Scientist: The target is a FlgN family protein from Synergistales, possibly a single domain of it, and the starting design is an 85-residue minibinder.

Target sequence: MSAERLIKSTLSLIEEIEATVECLVSQREALTSGRLSDIQGLLQNVRHVAVRAQEAERDRHLKAVALAQQLRCDPSAQAIASHLPEDEAASLTSVVKRLDIVVRKLRSELEIYGRLLEESCTLGELLISRWREIGNGFGGPRGGFEVRG

Starting design: MSYNEVKEEAFKLAEKVVESEPFQKSKNGKEISILIATLILLAGGFDEDSIKKVKKMKKKLKNSESEAAKFLKKSLDELEKELKQ

A model of the two together, with the target as the first chain:
Amino acid sequence: MSAERLIKSTLSLIEEIEATVECLVSQREALTSGRLSDIQGLLQNVRHVAVRAQEAERDRHLKAVALAQQLRCDPSAQAIASHLPEDEAASLTSVVKRLDIVVRKLRSELEIYGRLLEESCTLGELLISRWREIGNGFGGPRGGFEVRG
Amino acid sequence: MSYNEVKEEAFKLAEKVVESEPFQKSKNGKEISILIATLILLAGGFDEDSIKKVKKMKKKLKNSESEAAKFLKKSLDELEKELKQ
Repeated sequence: MSAERLIKSTLSLIEEIEATVECLVSQREALTSGRLSDIQGLLQNVRHVAVRAQEAERDRHLKAVALAQQLRCDPSAQAIASHLPEDEAASLTSVVKRLDIVVRKLRSELEIYGRLLEESCTLGELLISRWREIGNGFGGPRGGFEVRG
Repeated sequence: MSYNEVKEEAFKLAEKVVESEPFQKSKNGKEISILIATLILLAGGFDEDSIKKVKKMKKKLKNSESEAAKFLKKSLDELEKELKQ
């Protein structure tokens, strides 16, 4: 009974993290392709998925704590699984592995985001201005803003 | 690594960029500011910890006159209003 609720809430969190990754990819692609007018709409989408993901994580956490209290164990997935029947433990372990995968995907996307952001700041909006200049017929060789030939 | 730890990494990245000299000297950074606001939203900009993070970020921006900082201040002001409703 309680394990099913924890499994279900964990699946909900997985869905919201995947949605967050999709929003980050779309925003990054809009920036690098010069679709600057889309960024404001993507920011609102990020806000919506971030709210849902935070609520899903809070719900998952509360269910983990409640189940752990019933089982008299730590509220960790490993401890809870060790106190469950084999079929429920296997289901919970499987869902937690899926959660770890999507969290790693989110972290990988944030690493890409960070490099893009740092590069754009260092080059003084060079990345964004390069896309504007390409659209105007300027094709800077390297560096974008150093159009010398 | 947990979902909450990834969110904390996102906020630390936003802080690093805002403190950097290139950001504080940027003449045109509306898009850069949107990317930073995204990181702040991912860090969980919807509870009391998030209000604290927004205020911390605004404090780091108070002496910056770059266009990126001006736009980011406006975005953070709007976010703070939503959090207080």

How does the binder sit?

Colleague: It lies against the target's helices, mainly through its own first and third helices. In the first, Tyr3 and Val6 meet target Leu106, while Glu9 pairs with target Arg107. The third sets Ile32, Leu35, Thr38 and Leu42 against a largely hydrophobic surface that includes target Leu24, Val46, Tyr113, Leu117 and Cys121. Every structure and outcome here is a computational prediction rather than an experimental measurement.

Scientist: What happens in a mutant with Tyr3His, Glu9Ile and Thr38Phe?

Colleague: Predicted affinity falls sharply, and the binder has no reliable placement. Tyr3 normally rests against target Ile17, Ala53, Glu57 and Leu106, and histidine is smaller and more polar. Ile9 cannot keep the salt bridge to target Arg107, nor Phe38 the side-chain hydrogen bond to target Gln27. Any of these could matter.

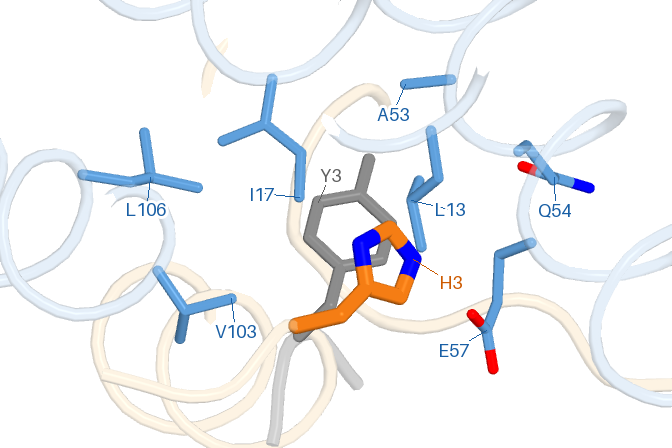
Tyr3His overlaid on the starting pose near target Ile17 and Leu106, with the old side chain gray, the new one orange and target residues blue. Throughout, dashed lines are the polar contacts of just the one model drawn; the discussion ignores those that don't recur across predictions.

Scientist: And Val6Arg alone, in the first helix?

Colleague: Predicted affinity falls steeply, leaving no trustworthy pose. Val6 sits against target Leu106 and Arg107, so the swap probably crowds a long, positive side chain beside another positive charge.

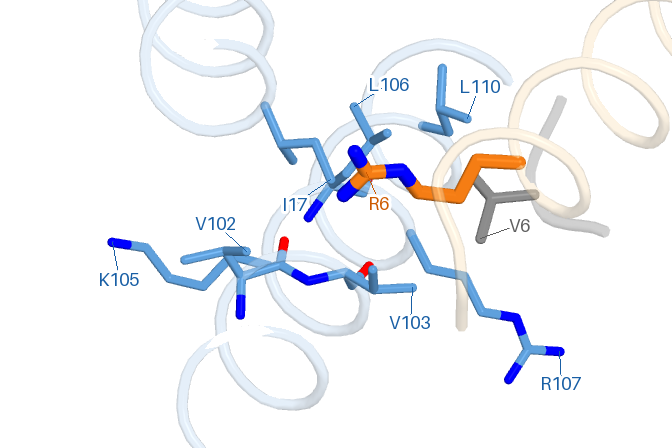
Val6Arg overlaid on the starting pose beside target Leu106 and Arg107.

Scientist: What about Tyr3Asn, Glu9Arg and Leu41Tyr together?

Colleague: There is a large fall in predicted affinity, and the arrangement becomes uncertain. Asn3 gives up the aromatic ring, Arg9 reverses the charge facing target Arg107, and Tyr41 adds bulk where the third helix leans on target Arg47. Their effects can't be separated.

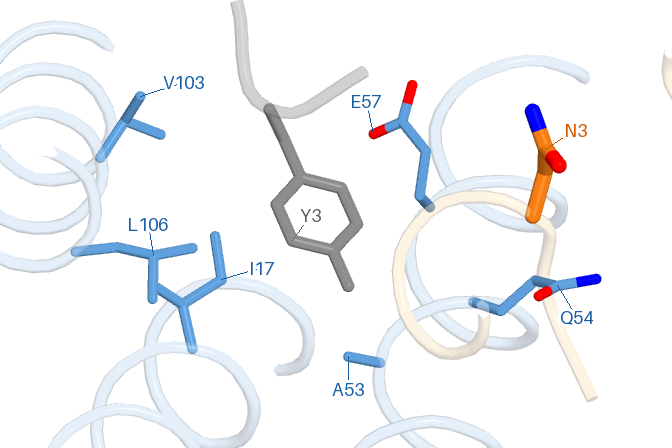
Tyr3Asn overlaid on the starting pose near target Ile17, Ala53 and Leu106.

Scientist: Suppose Thr38Phe is paired with Glu82Leu, in the fifth helix.

Colleague: Predicted affinity falls a long way, with no dependable complex. Leucine cannot replace Glu82's salt bridge to target Arg47, and phenylalanine needs more room than Thr38 occupies among target Gln27, Val46 and Tyr113. This pair alone doesn't tell us which matters more.

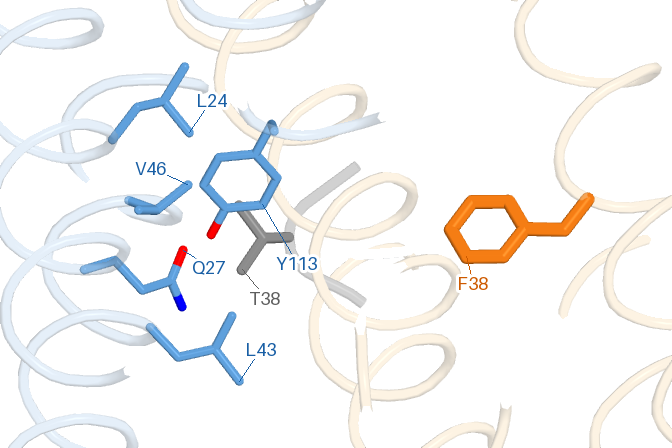
Thr38Phe overlaid on the starting pose among target Gln27, Val46 and Tyr113.

Scientist: How does Tyr3Glu fare with Asn28Pro?

Colleague: The mutant's predicted affinity falls heavily, and its position is unresolved. Glu3 would bring a negative charge into a mostly hydrophobic site, next to target Glu57. Asn28 lies in a binder loop with no lasting target contact, though proline could distort that loop.

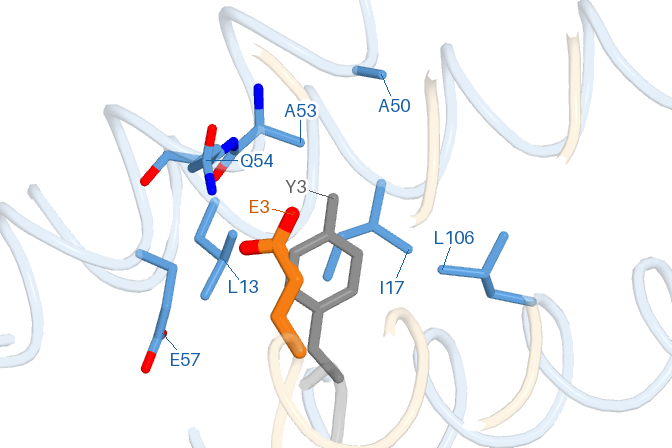
Tyr3Glu with target Ile17, Ala53, Glu57 and Leu106.

Scientist: What does Thr38Phe do by itself?

Colleague: Predicted affinity stays about the same. The hydrogen bond to target Gln27 goes, but the ring settles against target Cys23, Leu24, Leu43 and Val46, perhaps compensating. The earlier falls with this swap therefore seem to involve its companions, including Glu82Leu. The starting design remains the best design so far.

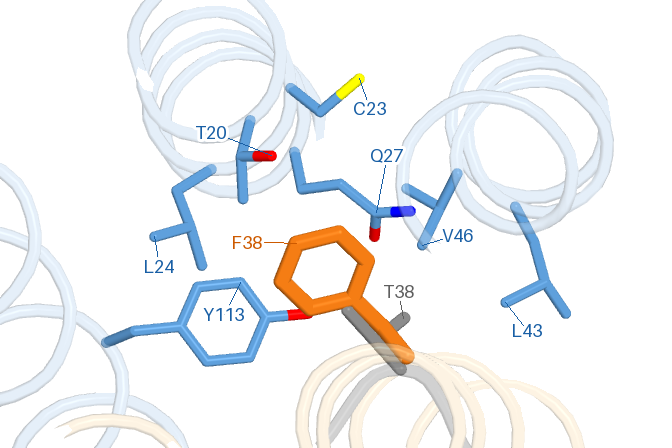
Thr38Phe among target Cys23, Leu24, Gln27, Leu43 and Val46.

Scientist: Take Lys7Arg, Val17Lys and Glu31Lys, across the first and third helices.

Colleague: Predicted affinity holds roughly steady, so none is kept. Arg7 lies more firmly against target Gln54, and Lys17 keeps valine's contact with target Leu117 while adding a salt bridge to target Glu118. However, Lys31 loses glutamate's contact with target Leu36, and binder Leu13 leaves target Gly114. The gains and losses may cancel.

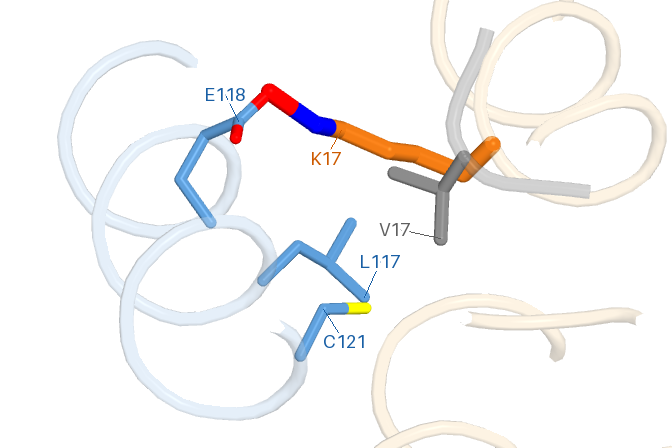
Val17Lys beside target Leu117, Glu118 and Cys121.

Scientist: And Tyr3Ile with Asn28Phe?

Colleague: Here predicted affinity falls. Ile3 still touches target Ile17 and picks up Val103, but loses target Ala53, Glu57 and Leu106. Phe28 makes a new contact with target Ile128. Isoleucine may cover too little of the ring's site, although the loop swap could also contribute.

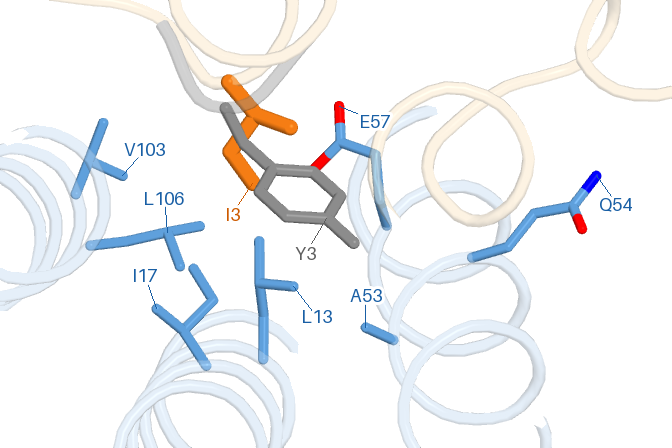
Tyr3Ile near target Ile17, Val103 and Leu106.

Scientist: What comes of Leu13Phe and Leu41Thr in the binder?

Colleague: A major fall in predicted affinity, with no convincing pose. Binder Leu13 lies over target Gly114, close to the helix backbone, where a rigid ring may fit poorly. Thr41 offers less hydrophobic surface to the stalk of target Arg47. Neither swap is isolated.

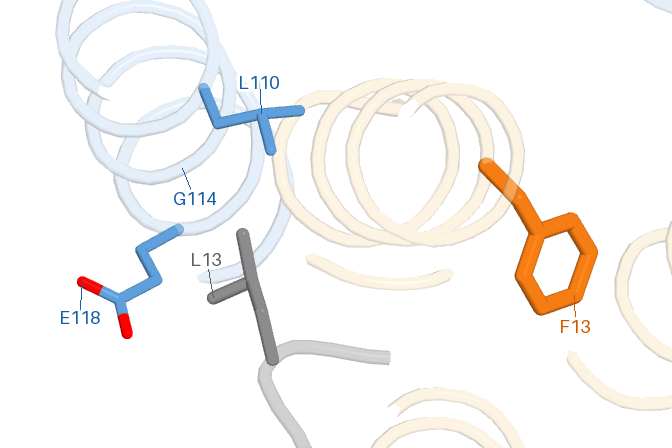
Leu13Phe overlaid on the starting pose near target Leu110, Gly114 and Glu118.

Scientist: How about Leu42Lys, in the third helix?

Colleague: Predicted affinity falls drastically, and the binder's location is in doubt. Leu42 nestles against target Leu24 and Val46. Burying a charge between those hydrocarbon side chains is probably too costly.

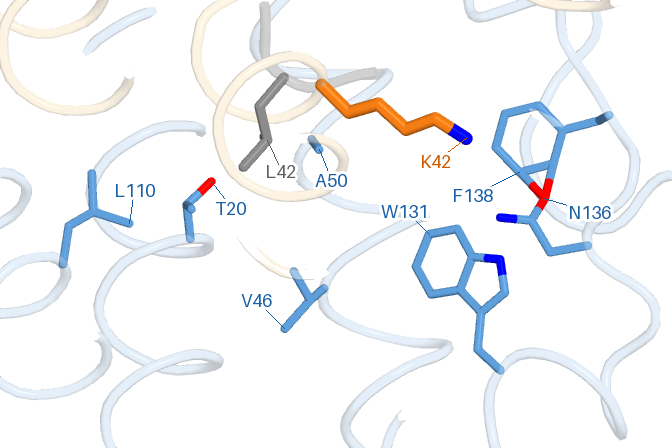
Leu42Lys with target Thr20, Val46, Ala50 and Leu110.

Scientist: And Ser75Leu, in the fifth helix?

Colleague: Predicted affinity rises, making this the best design so far. Neither serine nor leucine touches the target consistently here, so direct contact doesn't explain it. Elsewhere, binder Ala10 gains target Leu110 and binder Asp47 pairs with target Arg58, while binder Phe46 leaves target Ala50. Leucine favors helices and might steady the binder's fold.

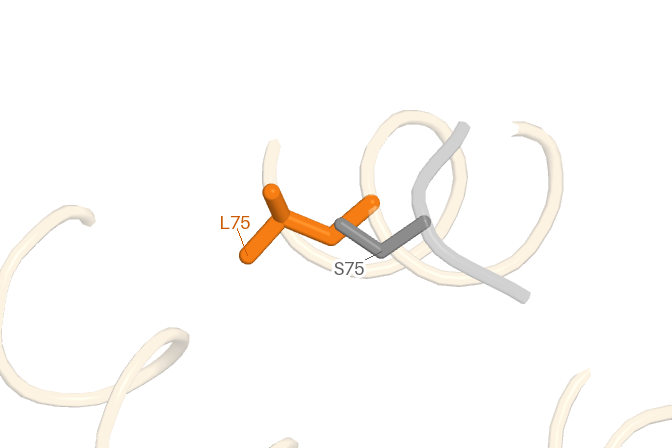
Ser75Leu, with no target residue near enough to be drawn.

Scientist: With Leu75 in place, what does Asp47Val do?

Colleague: It makes predicted affinity fall sharply, and no pose is reliable. From its binder loop, Asp47 hydrogen-bonds to target Gln54 and forms that salt bridge with target Arg58. Valine can do neither, which plausibly accounts for the loss.

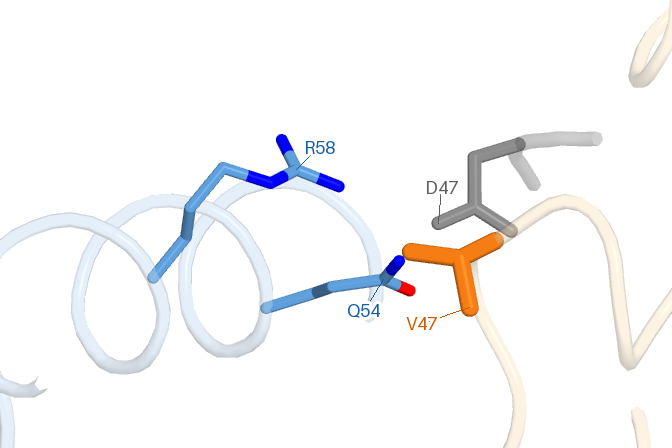
Asp47Val overlaid on the earlier pose beside target Gln54 and Arg58.

Scientist: What about Ile32Leu, in the third helix?

Colleague: Predicted affinity falls. Ile32 touches target Leu117, Ser120 and Cys121, whereas leucine keeps only the latter two. These side chains are equal in size, so shape may matter, with isoleucine branching closer to the backbone.

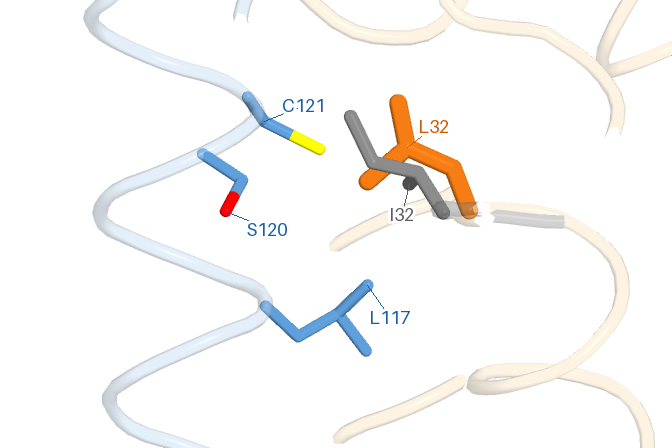
Ile32Leu against target Leu117, Ser120 and Cys121.

Scientist: Now consider Tyr3Gln, Leu35Phe and Gly45Ser.

Colleague: Predicted affinity falls far below that of the best design so far, without a credible pose. Gln3 removes the ring, and Phe35 may overfill leucine's place among target Leu31, Tyr113, Leu116 and Leu117. Ser45 adds a side chain where glycine only grazes target Ala50, Val51 and Gln54. No single swap can be blamed.

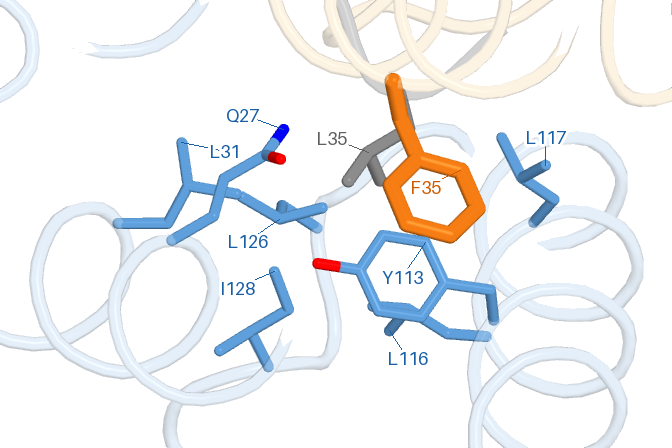
Leu35Phe overlaid on the earlier pose among target Leu31, Tyr113, Leu116 and Leu117.

Scientist: And Tyr3Phe on its own?

Colleague: Predicted affinity is essentially unchanged, and tyrosine stays. Phenylalanine preserves the contacts with target Ile17, Ala53, Glu57 and Leu106 and adds target Leu13. The hydroxyl looks dispensable. The ring may be what counts, though every nonaromatic replacement comes with other swaps, as does histidine.

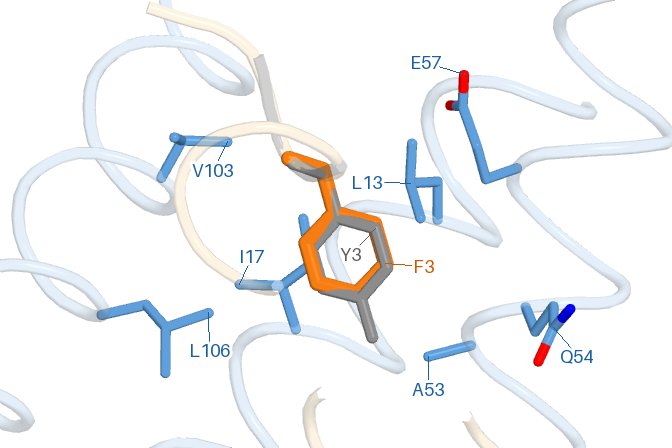
Tyr3Phe among target Leu13, Ile17, Ala53, Glu57 and Leu106.

Scientist: What happens with Ile32Thr and Gly45Ile, both in the third helix?

Colleague: Predicted affinity rises, and this becomes the best design so far. Thr32 trades hydrophobic packing for side-chain and backbone hydrogen bonds to target Ser120. It branches like isoleucine, and its hydroxyl suits a serine partner. Ile45 has no persistent target contact, although neighboring Phe46 regains target Ala50. Either swap could be responsible.

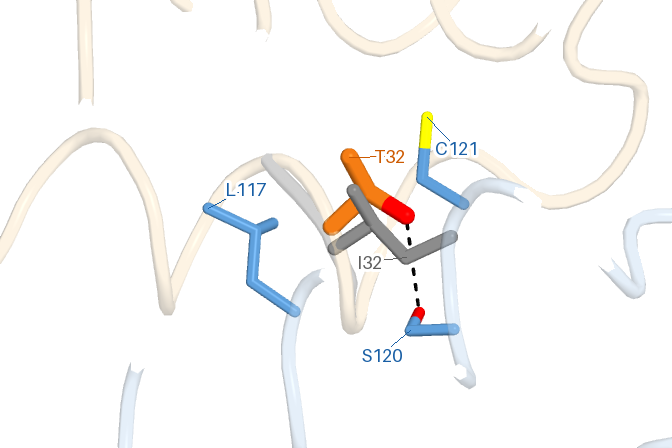
Ile32Thr beside target Leu117, Ser120 and Cys121.

Scientist: And adding Val6Glu, Pro22Val and Glu31Arg to that?

Colleague: Predicted affinity rises again, so all three are kept. Glu6 loses valine's contact with target Leu106 but forms a salt bridge to target Arg107, despite the like charge of target Glu111 nearby. Val22, in the second helix, extends proline's contact with target Cys121 to Gly124 and Glu125. Arg31, like the glutamate it replaces, only brushes the target. The binder also shifts, carrying Tyr3 away from target Ile17, Ala53 and Glu57 and onto Val103 and Arg107. The credit belongs to the combination.

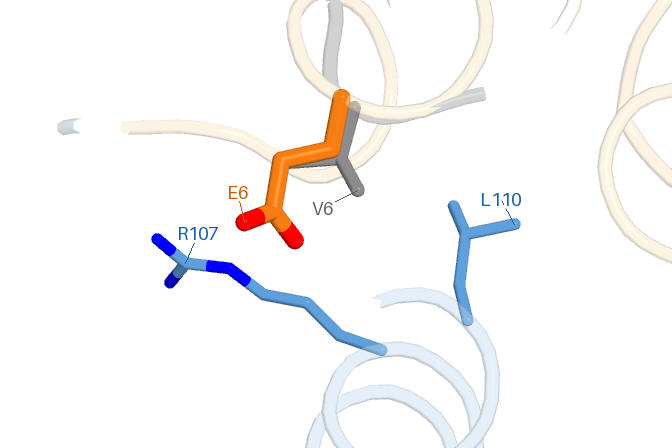
Val6Glu beside target Arg107 and Leu110, with the old binder overlaid on the new pose.

Scientist: Which design is best overall?

Colleague: That one, which carries Val6Glu, Pro22Val, Glu31Arg, Ile32Thr, Gly45Ile and Ser75Leu. Its predicted affinity is far above the starting design's, and its interface is modelled with confidence.

Final design: MSYNEEKEEAFKLAEKVVESEVFQKSKNGKRTSILIATLILLAGIFDEDSIKKVKKMKKKLKNSESEAAKFLKKLLDELEKELKQ

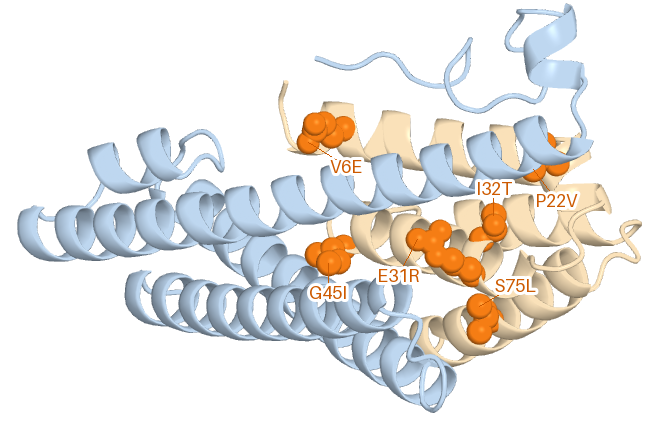
The whole final complex, with the target pale blue, the binder pale orange and side chains that differ from the start as orange spheres.

Scientist: So what does this target want from a binder?

Colleague: The predictions favor a broad hydrophobic face. In the final pose, binder Leu35, Leu39 and Leu42 together cover target Leu24, Leu110, Tyr113 and Leu117. Binder Ile45 and Phe46 occupy much of Tyr3's former site, and binder Leu75 now reaches target Leu43. An aromatic ring appears to suit binder position 3, now against target Val103 and Leu106.

Around that face, they favor matched polar partners: binder Thr32 for target Ser120, binder Thr38 for target Gln27, binder Glu6 for target Arg107, and binder Glu78 and Glu82 for target Arg47. Position 38 also tolerates phenylalanine in the starting design.

The clearest swaps to avoid in the binder, each judged before the pose shifts, are arginine at 6, lysine at 42, valine at 47 and, less severely, leucine at 32. Small or polar replacements at 3 and loss of the acid at 82 also look risky, though that evidence comes only from combined swaps.